The target was isochorismate-pyruvate lyase from Ruminiclostridium, possibly just one domain of the protein. Its site was a mostly helical surface with many charged side chains, and the binder was a nanobody (VHH) of 121 residues.

Target sequence: MKEELEAVRAEIDNIDNIIVDSLVKRINCVLKVVKYKTSEEDVIGCDRVKIVLDKVRNKAIEAGGHEEMIVEIYKQIIDVLTDMQLEILRSRNE

Starting nanobody: QVQLVESGGGLVQPGGSLRLSCAASGIISTANYLGWYRQAPGKQRELVARSTRFTPPTYADSVKGRFTISRDNDKSTVYLQMNSLKPEDTAVYYCNIETRRALSSEYDNSWGQGTQVTVSS

The site lay mainly between target Lys75 and Glu94, with Glu40 and Ile44 alongside. Numbering runs sequentially along each chain, without an antibody scheme. All structures and binding effects here were computed, not measured. Each trial modified the best design so far and was compared with it.

## Trial 1: positions 102, 107 and 109

The CDR3 replacements p.Ala102Phe/p.Tyr107Phe/p.Asn109Asp were predicted to improve binding and were carried forward. Ala102 had only grazed target Asp79, whereas the larger Phe lay against Lys75, Gln76 and Asp79. Position 107 stayed marginal, and 109 had no stable contact either way. The added ring was a plausible cause, though it was not tested alone.

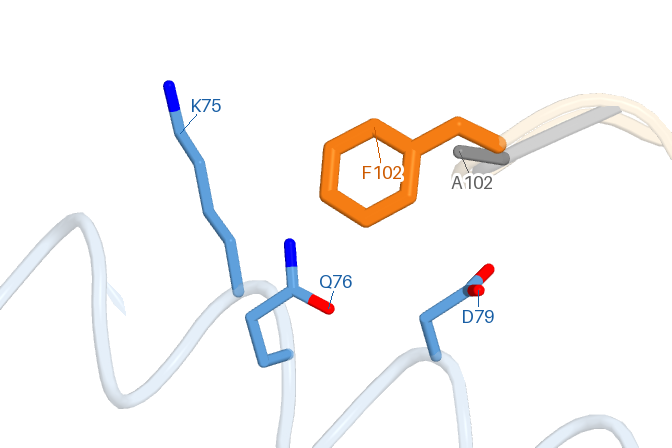
Close-up of p.Ala102Phe by target Lys75, Gln76 and Asp79, with the old side chain gray, the new one orange and target residues blue. Each close-up shows one of several predicted models, with close polar atoms joined by dashes; the text goes by what most predictions agree on, which may be fewer bonds.

## Trial 2: position 102

With p.Phe102His in CDR3, predicted affinity decreased, so Phe stayed. His hydrogen-bonded to target Asp79 but lost Lys75 and Gln76. Broad nonpolar coverage seemed more valuable here than a new polar bond.

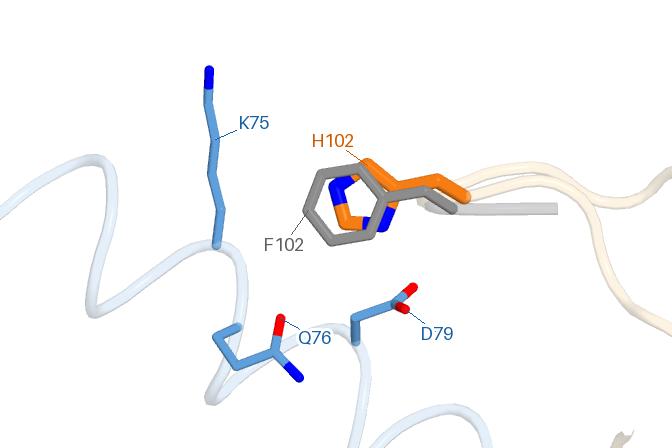
p.Phe102His beside target Lys75, Gln76 and Asp79.

## Trial 3: positions 55, 105 and 107

The combination p.Thr55Ile/p.Ser105Ile/p.Phe107Tyr left predicted binding about the same and was not kept. In CDR2, Ile55 traded a side-chain hydrogen bond to target Glu87 for packing against Glu87 and Ile88, keeping its backbone bond. In CDR3, Ile105 met target Ile44 more fully than Ser had, while Tyr107 remained peripheral.

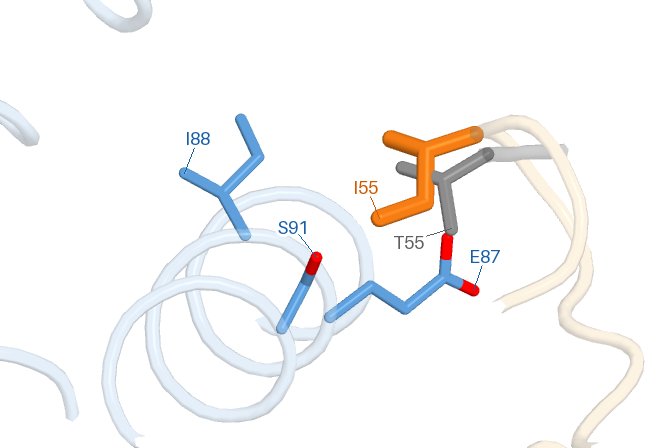
p.Thr55Ile near target Glu87, Ile88 and Ser91.

## Trial 4: position 53

The CDR2 replacement p.Arg53Glu was predicted to weaken binding greatly and was rejected. The backbone hydrogen bond to target Glu87 survived, but the salt bridge to Asp83 vanished and the new carboxylate sat near Glu87. Repulsion probably compounded the lost attraction.

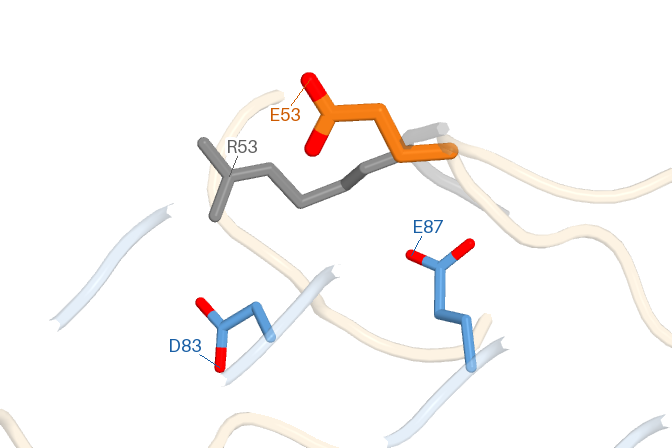
p.Arg53Glu with target Asp83 and Glu87.

## Trial 5: positions 52 and 103

Predicted affinity fell sharply with p.Thr52Leu/p.Leu103Lys, and the pair was dropped. Thr52 in CDR2 had rested against target Glu87, and Leu103 in CDR3 against Lys75, Ile78 and Asp79. The variant could not be placed reliably, so its contacts were unknown. A charge beside Ile78 and Lys75 may have been unwelcome, but either replacement could have been responsible.

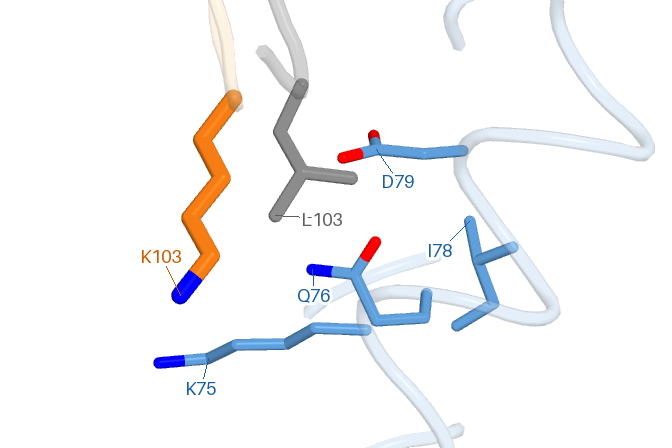
p.Leu103Lys by target Lys75, Gln76, Ile78 and Asp79.

## Trial 6: positions 32 and 103

The pair p.Asn32Lys/p.Leu103Asn was expected to hurt binding badly and was discarded. Asn32 in CDR1 had hydrogen-bonded to target Asp83, but no dependable model showed what replaced that bond. Another polar residue at 103 hinted that Leu's hydrophobicity mattered, although Lys32 confounded the comparison.

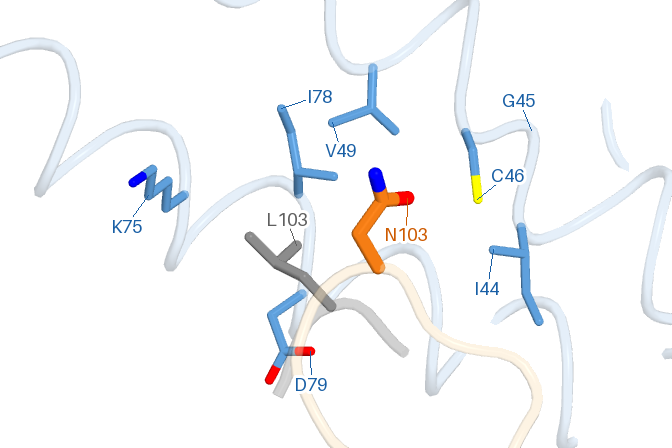
p.Leu103Asn with target residues including Lys75, Ile78 and Asp79.

## Trial 7: position 100

On its own, p.Arg100Tyr in CDR3 was predicted to impair binding severely, so Arg stayed. It had formed salt bridges with target Asp79 and Asp83, hydrogen-bonded to the Asp79 backbone and leaned on Thr82. The variant's binding mode was uncertain, but a neutral ring could hardly have reproduced that charged network.

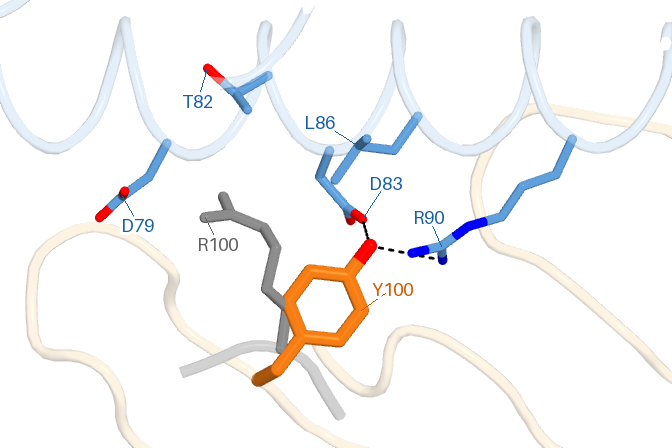
p.Arg100Tyr near target Asp79, Thr82, Asp83 and Leu86.

## Trial 8: positions 33, 53 and 54

With p.Tyr33Ala/p.Arg53Tyr/p.Phe54Ile, predicted affinity decreased steeply, and none was retained. Tyr33 in CDR1 had covered target Glu87 and Arg90. In CDR2, Arg53 had paired with Asp83, and Phe54 had spanned Val80, Asp83, Met84 and Glu87. No trustworthy complex emerged, and the blame could not be divided among the lost rings and charge.

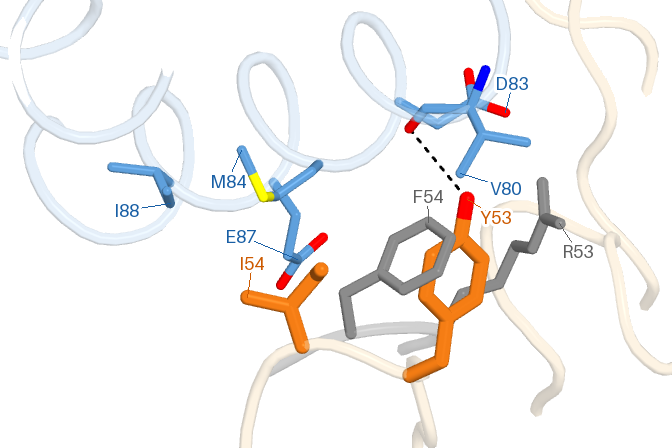
p.Arg53Tyr/p.Phe54Ile by target Val80, Asp83, Met84 and Glu87.

## Trial 9: position 55

The CDR2 replacement p.Thr55Val made little difference to predicted binding and was not adopted. Like Ile, Val kept the backbone bond to target Glu87 and nestled against Glu87 and Ile88. Thr55's hydroxyl seemed dispensable, perhaps because binder Thr52 gained a hydrogen bond to Glu87 in both variants.

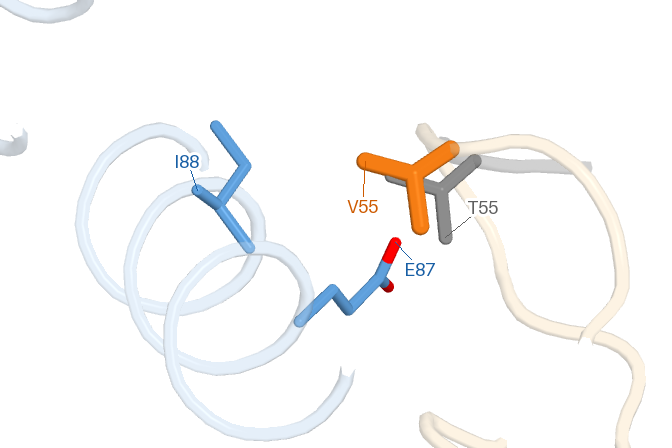
p.Thr55Val beside target Glu87 and Ile88.

## Trial 10: position 33

In CDR1, p.Tyr33Phe was predicted to strengthen binding and joined the best design so far. The ring still met target Glu87 and Arg90 and now reached Leu86. Binder Thr52 also gained a hydrogen bond to Glu87, and Ser105 closed on target Ile44. Removing the hydroxyl may have let the ring settle more snugly.

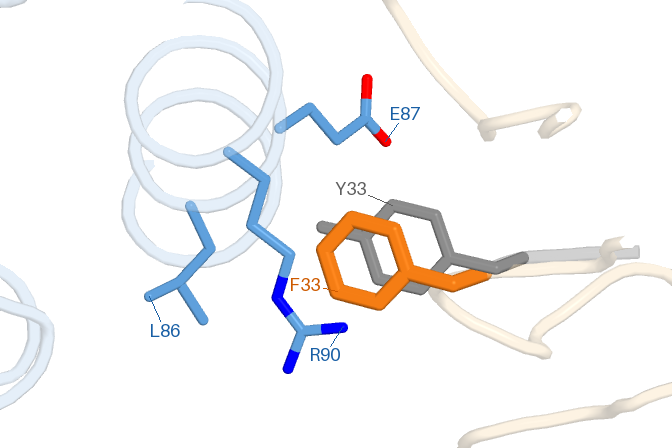
p.Tyr33Phe with target Leu86, Glu87 and Arg90.

## Trial 11: positions 101 and 105

The CDR3 pair p.Arg101Pro/p.Ser105Gly was expected to hurt binding and was set aside. Position 101 only brushed target Asp79 either way, while Gly105 lost most of the contact with Ile44. Binder Leu103 and Phe33 also slipped off Ile78 and Leu86, respectively, although Phe107 picked up Leu86. Rigid Pro or flexible Gly may have reshaped the loop.

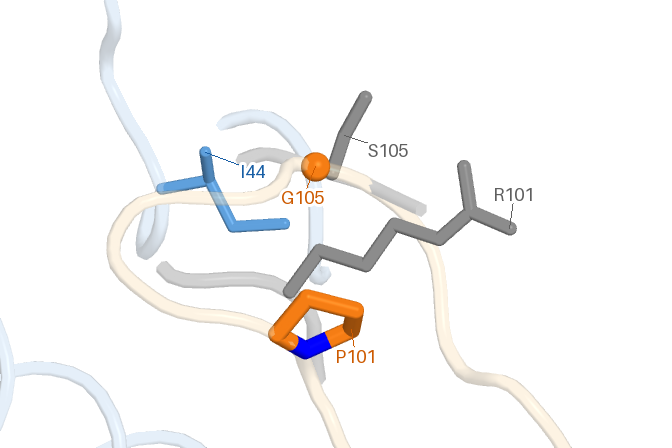
p.Arg101Pro/p.Ser105Gly with target Ile44.

## Trial 12: positions 55 and 104

Predicted affinity decreased with p.Thr55Gly/p.Ser104Arg, so neither was kept. Gly55 in CDR2 retained only the backbone bond to target Glu87, while Arg104 in CDR3 skimmed Ile44 as Ser had. Since Val and Ile had been tolerated, position 55 may have needed some side-chain bulk, though Arg104 could have contributed.

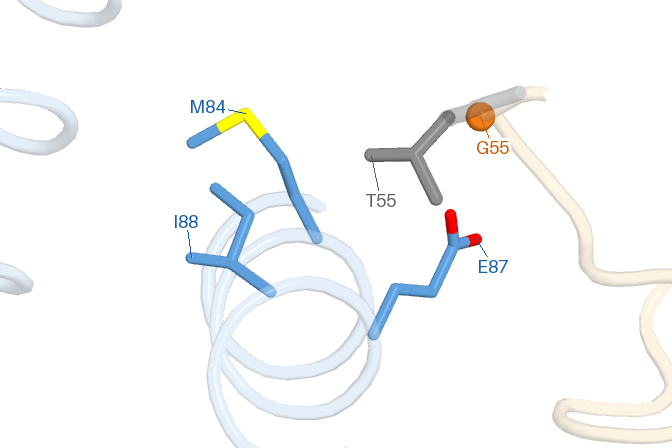
p.Thr55Gly near target Met84, Glu87 and Ile88.

## Trial 13: position 103

The CDR3 replacement p.Leu103Ile was predicted to impair binding, and Leu remained. Ile touched the same target residues, Lys75, Ile78 and Asp79, and kept the backbone bond to Asp79. The contacts did not explain the loss; branching nearer the backbone may have fitted less well.

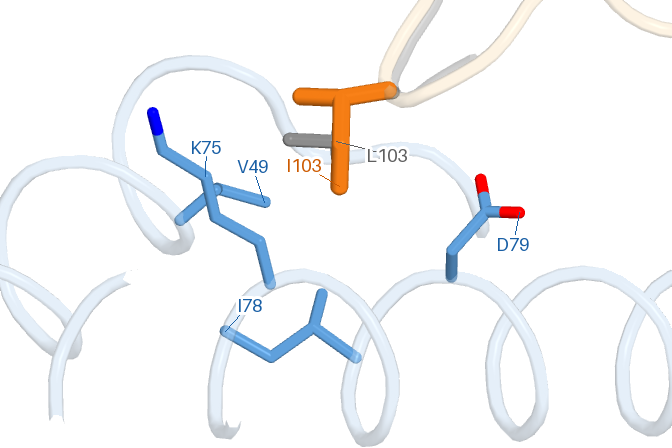
p.Leu103Ile by target Val49, Lys75, Ile78 and Asp79.

## Trial 14: position 53

Tested alone, p.Arg53Tyr in CDR2 was predicted to weaken binding and was rejected. The backbone bond to target Glu87 persisted, but the Asp83 salt bridge disappeared, as did binder Thr52's hydrogen bond to Glu87. The penalty was milder than with Glu, consistent with losing attraction without adding repulsion.

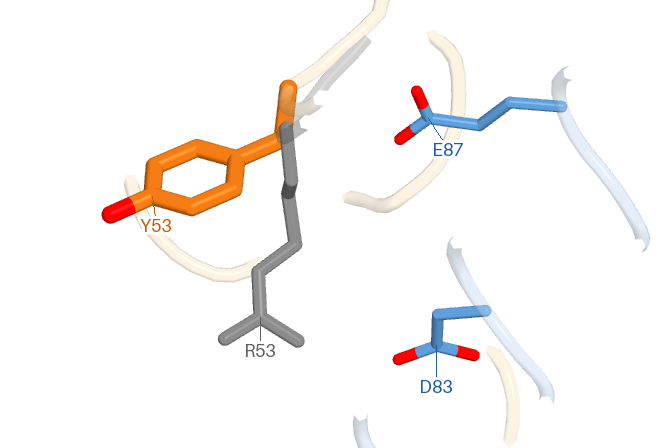
p.Arg53Tyr beside target Asp83 and Glu87.

## Trial 15: positions 105 and 107

With p.Ser105Ala/p.Phe107Trp in CDR3, predicted affinity increased, and both were carried forward. Phe107 had hovered at the edge of target Glu40, Leu86 and Arg90, whereas Trp sat against Leu86, which binder Phe33 relinquished. Ala105 made less contact with Ile44 than Ser had. The larger ring was a likely contributor, but neither replacement was isolated.

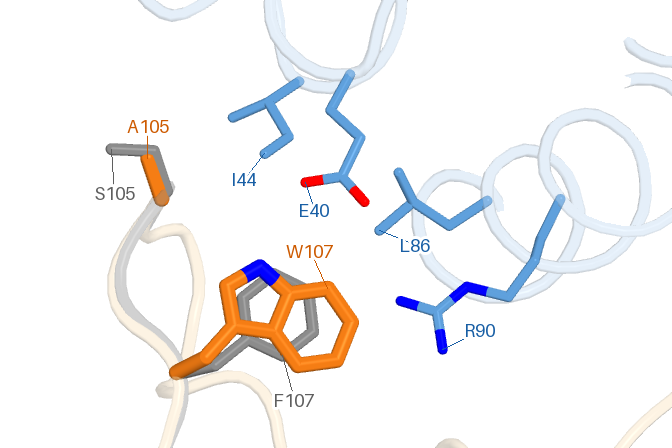
p.Ser105Ala/p.Phe107Trp with target Glu40, Ile44, Leu86 and Arg90.

## Trial 16: position 52

The CDR2 replacement p.Thr52Lys left predicted affinity essentially unchanged, so Thr stayed. Lys still lay along target Glu87 but hydrogen-bonded to Ser91 instead, apparently an even trade.

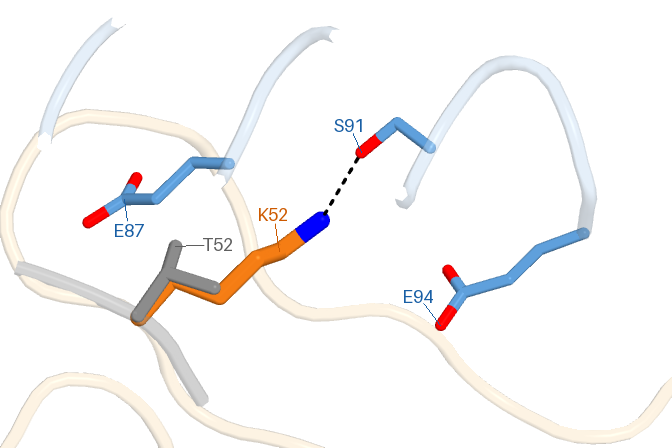
p.Thr52Lys near target Glu87, Ser91 and Glu94.

## The overall best design

The best design came from trial 15 and differed from the start by p.Tyr33Phe/p.Ala102Phe/p.Ser105Ala/p.Tyr107Trp/p.Asn109Asp. It was predicted to bind far more strongly than the starting nanobody, with moderate confidence in the modelled interface.

Final sequence: QVQLVESGGGLVQPGGSLRLSCAASGIISTANFLGWYRQAPGKQRELVARSTRFTPPTYADSVKGRFTISRDNDKSTVYLQMNSLKPEDTAVYYCNIETRRFLSAEWDDSWGQGTQVTVSS

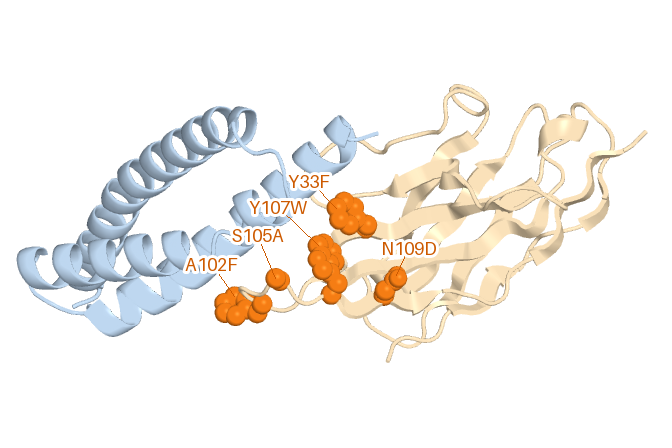
The whole final complex, with the target pale blue, the binder pale orange and side chains that differ from the start as orange spheres.

## What this target wanted

The predictions favored positive charge facing the target's acidic helix: binder Arg100 against Asp79 and Asp83, and Arg53 against Asp83. The CDR2 backbone at 53 to 55 held target Glu87. Binder Asn32 bonded to Asp83, Phe54 covered Val80 and Met84, and Glu98 and Arg50 paired with Arg90 and Glu94, respectively, but none of these four was tested alone.

Around that core, the models preferred well-fitted nonpolar side chains: Phe at 33 over target Glu87 and Arg90, Phe at 102 over Lys75 and Gln76, Leu at 103 against Ile78, and probably Trp at 107 against Leu86. Position 55 accepted Thr, Val or Ile, and 52 accepted Thr or Lys.

The predictions argued against Glu or Tyr at 53, Tyr at 100, His at 102 and Ile at 103. Polar residues at 103, Gly at 55 or 105 and Pro at 101 were also suspect, though they were only tried alongside other replacements.